# A two-helix minibinder on a sigma-70 family factor

The surface this binder covers is long and largely helical, with exposed aromatic and aliphatic side chains bordered by charged and polar ones. It belongs to a sigma-70 family RNA polymerase sigma factor from Holzapfeliella floricola, and the binder lays its two helices along it, 83 residues in all.

Target sequence: MATFRRRGHNMEQAFNQALINSRVIHGAIKAAGIYHYRMDYQDFVQDGIINYANVYHKYAPQEEMTKINQLAFQKIKWQALDQLRKQMRQSVEVITTDEQWELFQDNNSFDISEIINQLSFSIQDKKRLIAIFDSGYTMVDLAKKENISTKHLQRLKQELRRQLTNN

Starting binder sequence: SRRRERGRRLFREFKGEVKSMQTELIKNFLKEQSKEALKALENLGADSVRKFKKSFSSNQKKLRQDIVSEVKELMVEYLDAID

Folding the sequences together gives this model.
Amino acid sequence: MATFRRRGHNMEQAFNQALINSRVIHGAIKAAGIYHYRMDYQDFVQDGIINYANVYHKYAPQEEMTKINQLAFQKIKWQALDQLRKQMRQSVEVITTDEQWELFQDNNSFDISEIINQLSFSIQDKKRLIAIFDSGYTMVDLAKKENISTKHLQRLKQELRRQLTNN
Amino acid sequence: SRRRERGRRLFREFKGEVKSMQTELIKNFLKEQSKEALKALENLGADSVRKFKKSFSSNQKKLRQDIVSEVKELMVEYLDAID
């Protein structure tokens, strides 16, 4: 089975599917007993769009749309009920919402190495520069570990600083 | 040693700041895109879906550029703080 991951477009497709399948979102909110006349109805819809997009993003590579819509419906309904319970009492944030958020965050975070790899340095010097940000070594200890002079590493550091500021 | 302790503290602060900044920017992006999706739903039209898809791609590119810019600023601050 070929991987379905695509560079730069995974969440775009997920939000697009939430728009196409908005009946699942509204239906799940209604199933939780939340109706259009509520002043906070749009807040539930906004959360539902996010939840739908996250379910689609997680399961689209391997599941049929019928299954994805079933999972999204249940997720949105449960989250809406949890939100209602929060409104009725003081409560701690629901961990499951934070877990879906963390998956999206992990998929969209930049690595320091990605930034350094796009700069004008040799492969070996990129490795040394990445190490500055990877371990917390002092410049003296890192220079010793890399078997170069501290003066050499300081020169690399200054050139890195220059390239980072010449965006 | 005292120098190593300072270096480890600066490193932890740097890593924490990068993570916190990225978390905030990505969180705000997701909330902004869900607002745009809600607007597209309210407008009810095939063109609304196409417009959202196009703007999402552009906005995601801008998000990534903003994250890179902020990470570079934090990297410079860290480089200036270490000896």

All structures and effects on binding described here are inferred by computation, not observed in experiments. Each variant is built on, and compared with, the incumbent, meaning the best design so far.

## The patch around target Ile112 and Phe133

Problem: Binder Met75, in helix 2, nestles among target Ile112, Ile115, Ile116, Phe133 and Leu164. What does M75E do?

Solution: It is predicted to impair binding severely, and no reliable pose emerges. The likely cause is a carboxylate forced to shed its water among greasy side chains that offer no countercharge.

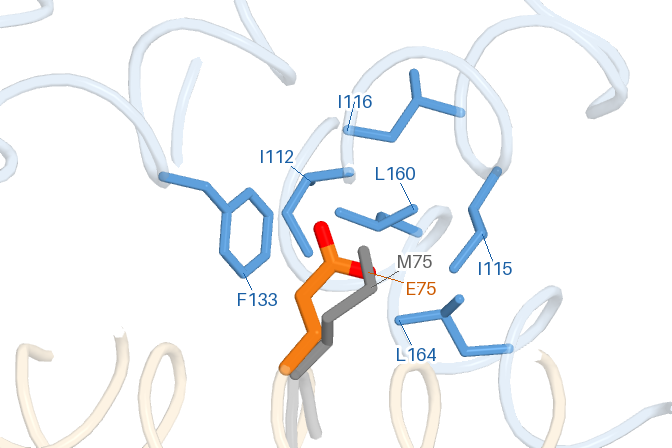
M75E laid onto the earlier pose near target Ile112, Ile115, Ile116, Phe133 and Leu164, with the old side chain gray, the new one orange and target residues blue. Only one of the repeated predictions is pictured each time, with dashes for its possible hydrogen bonds; a bond that most other predictions lack is treated as absent in the text.

Problem: Binder Phe14, in helix 1, rests against target Ile112 and Phe133. How does F14L compare?

Solution: Predicted affinity is about the same, and the incumbent stays. Although the pose shifts, leucine reaches both partners, suggesting that a hydrophobic side chain can serve here without a ring.

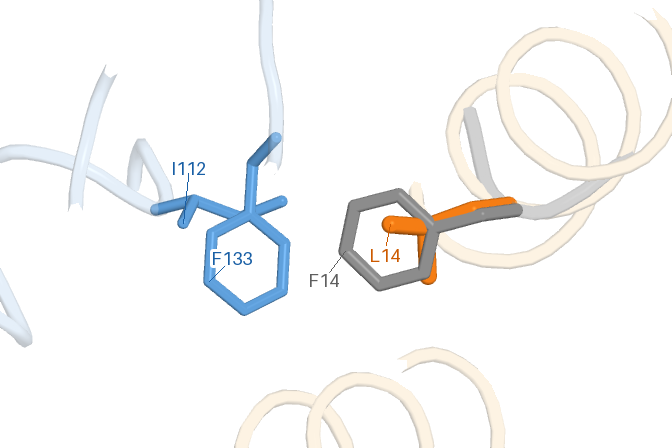
F14L in the new pose, with target Ile112 and Phe133.

## Contacts along both binder helices

Problem: Binder Ala37, late in helix 1, touches target Leu19 and Ile49. What follows from A37R?

Solution: The mutation is expected to reduce affinity. The binder moves, and arginine finds no lasting partner. A long, charged side chain probably fits poorly where a methyl group sat against hydrophobic residues.

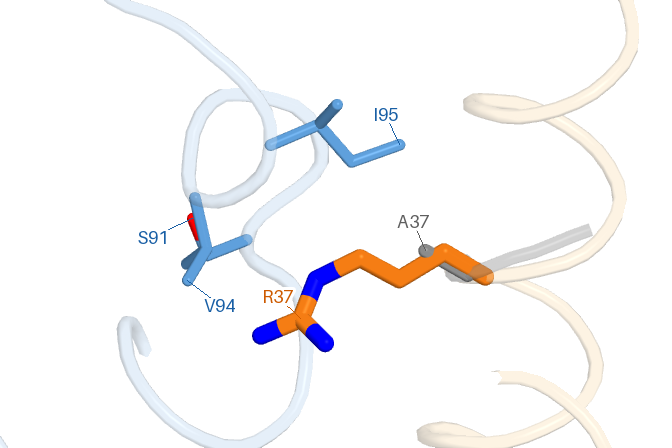
A37R in the new pose, with target Ser91, Val94 and Ile95.

Problem: Binder Ser34 hydrogen-bonds to target Gln46 and touches Ile50, Ala37 meets Leu19 and Ile49, and Asp80 forms a salt bridge with Arg161. How do S34M, A37Q and D80E fare together?

Solution: This variant is predicted to impair binding. Met34 and Gln37 now lie against target Val92, Gln37 also hydrogen-bonds to the Met88 backbone, and Glu80 keeps the salt bridge. Extra bulk at position 37 may be the trouble, but the three effects cannot be separated.

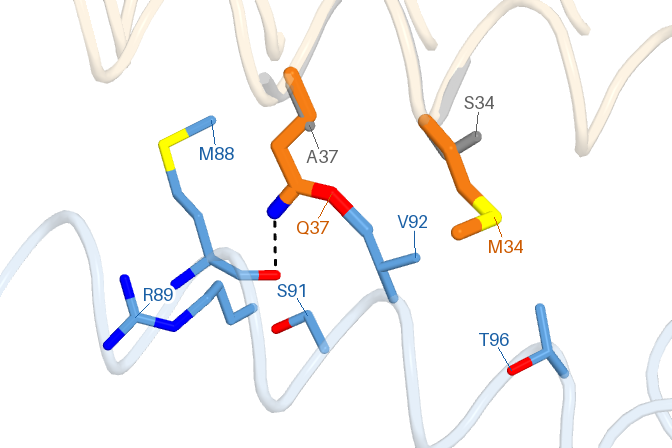
A37Q and S34M in the new pose, with target Met88, Arg89, Ser91, Val92 and Thr96.

Problem: Binder Lys72, in helix 2, lies along target Ile115 and Leu164 and hydrogen-bonds to Asn167. What happens when K72E reverses its charge?

Solution: Little change in affinity is expected, so the mutation is not adopted. Glutamate loses the hydrogen bond but keeps both hydrophobic neighbors, which suggests that the side chain's carbon stem matters more than its tip.

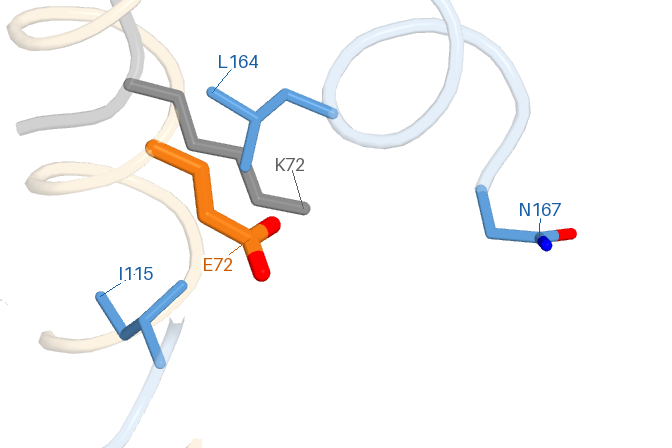
K72E with target Ile115, Leu164 and Asn167.

Problem: Binder Leu30 touches target Phe15, Trp101 and Phe104, and Val68 touches Phe110. Leu79 meets Phe133, Lys157, Leu160 and Arg161, with a backbone hydrogen bond to Lys157. What comes of L30F, V68T and L79S?

Solution: The combination is expected to reduce affinity, and its pose is too uncertain to interpret. Two hydrophobic contacts turn polar while a third grows bulkier, and any of these could be responsible.

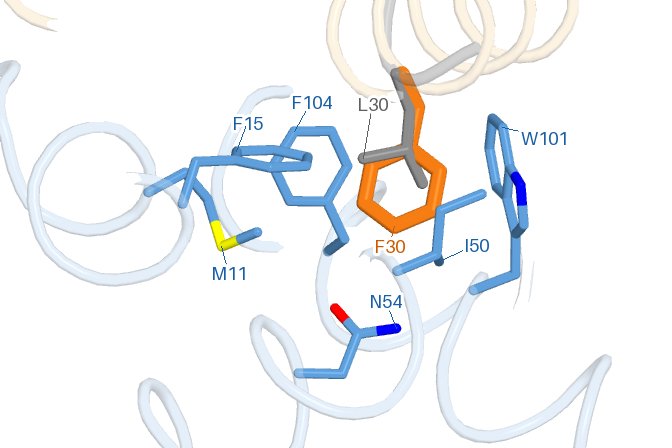
L30F laid onto the earlier pose, with target Met11, Phe15, Ile50, Asn54, Trp101 and Phe104.

Problem: Binder Phe52, early in helix 2, leans on target Phe15 and Leu19. What is the effect of F52V?

Solution: Predicted binding is essentially unchanged, and the incumbent remains. Valine has no stable contact with the target, but the pose shifts and binder Phe56 gains target Phe104, perhaps compensating.

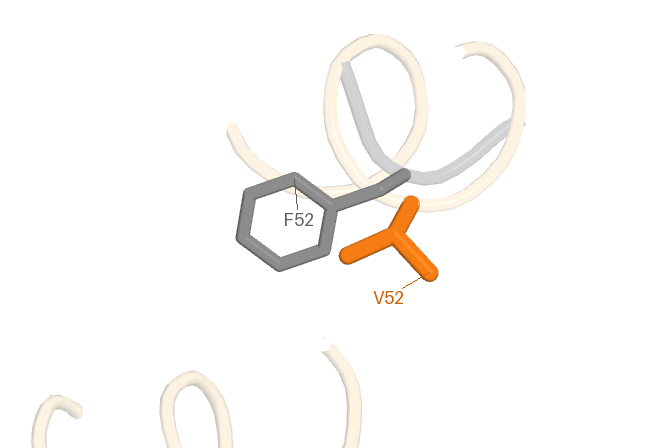
F52V in the new pose, with no target residue near enough to be drawn.

## The binder's loop and the helices it joins

Problem: Binder Gly45, in the loop between the helices, makes no consistent contact with the target. What does G45S bring?

Solution: It is predicted to improve binding and becomes the incumbent. Serine only grazes target Ala32 and Leu81, but the pose changes: binder Leu30 gains target Ile95, Ala37 gains Val92 and Leu41 gains Arg85, while contacts with Phe15 and Gln46 are lost. Serine is less flexible than glycine and may steady the loop in this arrangement.

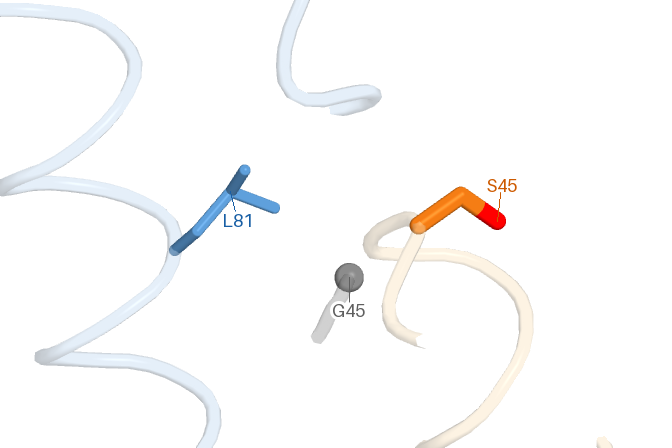
G45S in the new pose, with target Leu81.

Problem: Binder Phe29, in helix 1, touches target Phe104, while Leu79 in helix 2 still meets Phe133, Lys157, Leu160 and Arg161. How does pairing F29Y with L79I turn out?

Solution: Together they are expected to reduce affinity. Tyr29 keeps Phe104, whereas Ile79 trades Leu160 and Arg161 for Ile132 and Met139. Branching near the backbone may suit position 79 poorly, though the tyrosine could share the blame.

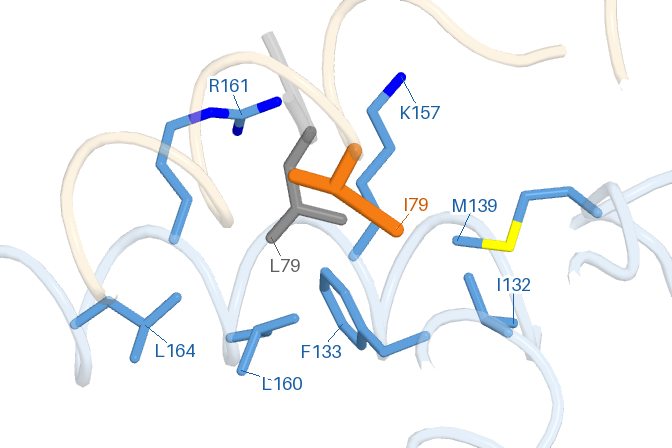
L79I with target Ile132, Phe133, Met139, Lys157, Leu160, Arg161 and Leu164.

Problem: Binder Ala46 opens helix 2 and touches target Gly33 and Leu84. Does A46S make a difference?

Solution: No appreciable change in binding is predicted, and alanine stays. The pose shifts, serine has no steady partner, and the neighboring contacts with target Arg85 and Val92 lapse. The contacts do not explain why this costs so little.

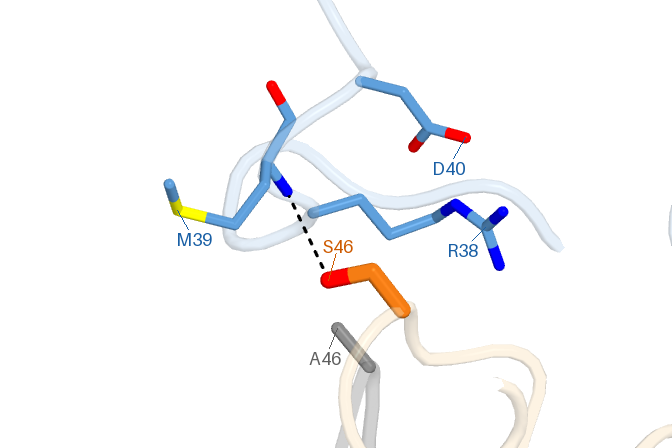
A46S in the new pose, with target Arg38, Met39 and Asp40.

Problem: Binder Leu44, in the loop, rests on target Arg85. What does its isomer do in L44I?

Solution: The swap is expected to enhance affinity and is carried forward. Isoleucine keeps Arg85 and adds Leu84, so its shape probably fits this target helix more closely. Far away, the backbone of binder Ile82 also gains a hydrogen bond to target Lys157.

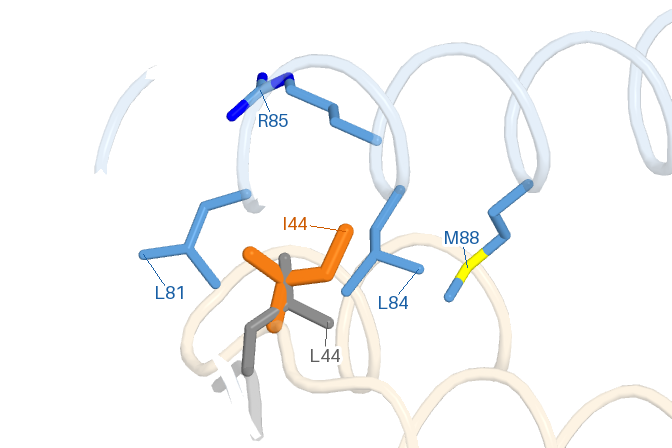
L44I with target Leu81, Leu84, Arg85 and Met88.

Problem: In the incumbent, binder Ala37 sits against target Val92. What results from A37F?

Solution: A large loss of affinity is predicted. The ring touches both Met88 and Val92, but binder Ala40 and Phe52 lose Met88, and Leu30 loses Ile95. It seems to wedge the surfaces apart, consistent with the poorer predictions for both other variants that enlarge this position.

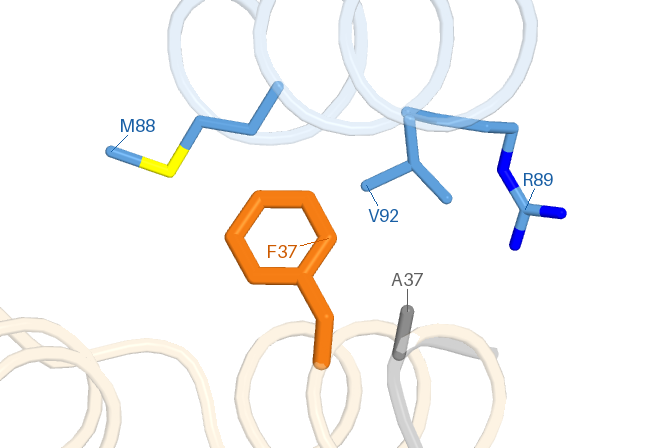
A37F with target Met88, Arg89 and Val92.

## Around target Phe110 and the interface edges

Problem: Binder Arg64, in helix 2, lies on target Phe110 and hydrogen-bonds to Asn108 and the Asn107 backbone. How does R64K perform?

Solution: It is predicted to impair binding sharply. Lysine touches Asn108 and Phe110 but forms neither hydrogen bond. Since the charge is unchanged, what matters is probably arginine's flat guanidinium group, which can donate to several acceptors at once.

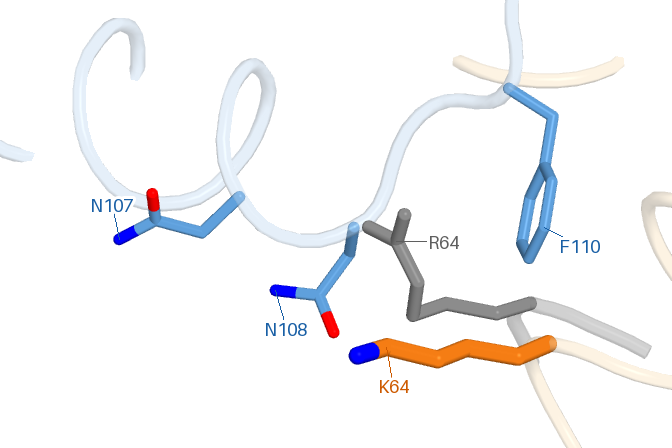
R64K with target Asn107, Asn108 and Phe110.

Problem: Binder Gly7, early in helix 1, just brushes target Gly136, and Val68 touches Phe110. What do G7N and V68F do together?

Solution: The pair is expected to enhance affinity, and both mutations enter the incumbent. Asn7 hydrogen-bonds to the backbone of target Tyr137 and touches Thr138, while Phe68 spans Phe110, Ile115 and Gln118. Each plausibly fills unused space, but neither is tested alone.

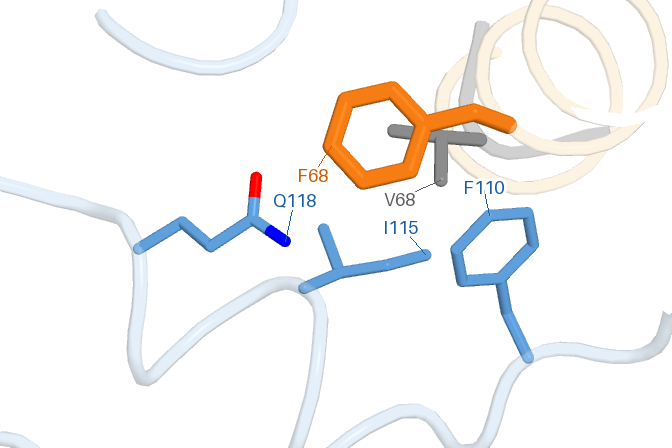
V68F with target Phe110, Ile115 and Gln118.

Problem: Binder Lys27 lies on target Trp101, Ala40 touches Met88, and Arg50 has no regular partner. What is the outcome of K27R, A40V and R50E?

Solution: Binding is predicted to improve, and all three are kept. Arg27 stays on Trp101, Val40 stays on Met88, and Glu50 comes just within reach of target Arg38. Fuller packing or a better charge match may help, though no single mutation can be credited.

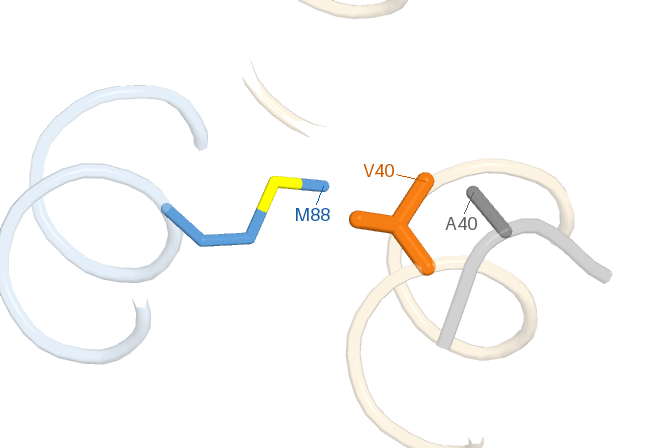
A40V with target Met88.

## Helix 2 against target Phe133 and Lys157

Problem: Binder Tyr78 rests against target Phe133. What does Y78N do?

Solution: This mutation is expected to reduce affinity. Asparagine makes no lasting contact, and binder Arg4 loses its salt bridge to target Asp141 as the start of helix 1 changes partners. A small amide probably cannot replace the ring's cover over Phe133.

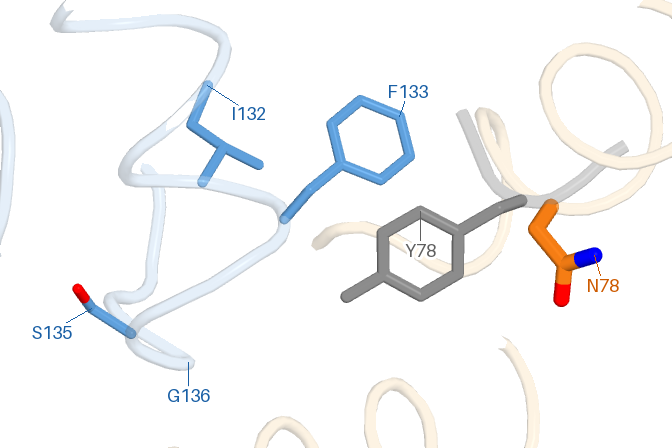
Y78N with target Ile132, Phe133, Ser135 and Gly136.

Problem: Binder Leu79 reaches target Phe133, Lys157, Leu160 and Arg161, and its backbone hydrogen-bonds to Lys157. How does L79V fare?

Solution: Valine is predicted to impair binding, so leucine stays. It retains Phe133 and Lys157 but loses Leu160, Arg161 and the hydrogen bond. Leucine's reach and shape appear to matter, in keeping with the earlier variants carrying serine or isoleucine here.

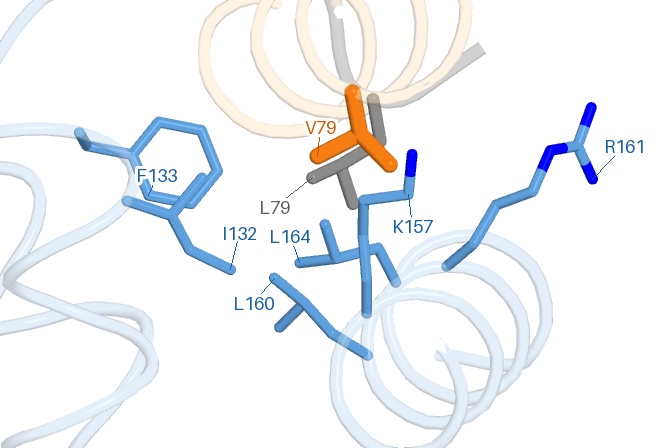
L79V with target Ile132, Phe133, Lys157, Leu160, Arg161 and Leu164.

## What this target asks of a binder

The best design carries G7N, K27R, A40V, L44I, G45S, R50E and V68F. It is predicted to bind far better than the starting design, with a confidently modelled interface.

Final binder sequence: SRRRERNRRLFREFKGEVKSMQTELIRNFLKEQSKEALKVLENISADSVEKFKKSFSSNQKKLRQDIFSEVKELMVEYLDAID

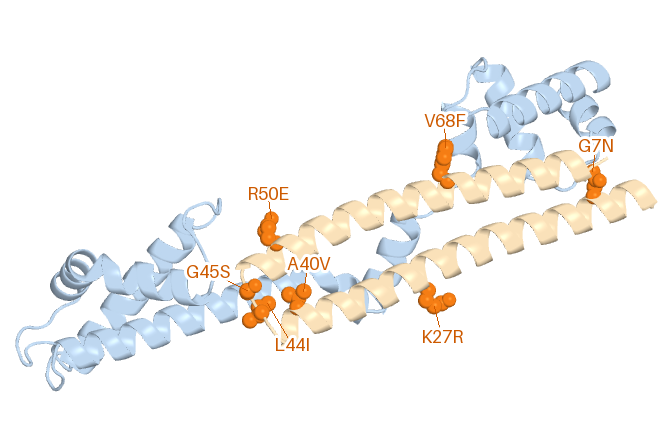
The whole final complex, with the target pale blue, the binder pale orange and side chains that differ from the start as orange spheres.

The predictions favor hydrophobic cover of the target surface around Ile112, Ile115, Phe133 and Leu164, supplied by binder Met75, Tyr78 and Leu79, with phenylalanine or leucine at position 14. Beside target Phe110, they favor arginine at binder position 64 for its hydrogen bonds. Binder Ile26, Phe29 and Leu30 cover the target's Trp101 and Phe104 patch in the model, though none is tested alone.

Along the target helix running from Leu84 to Val92, the predictions favor a close fit: a small residue at binder position 37, with isoleucine at 44 and serine at 45 in the loop. Binder Asn7 and Phe68 are supported only as a pair, and Arg27, Val40 and Glu50 only as a trio. Positions 46, 52 and 72 tolerate the substitutions tried.

The changes to avoid, by these predictions, are a negative charge at binder position 75, bulk at 37, lysine at 64, a small polar residue at 78 and a shorter side chain at 79.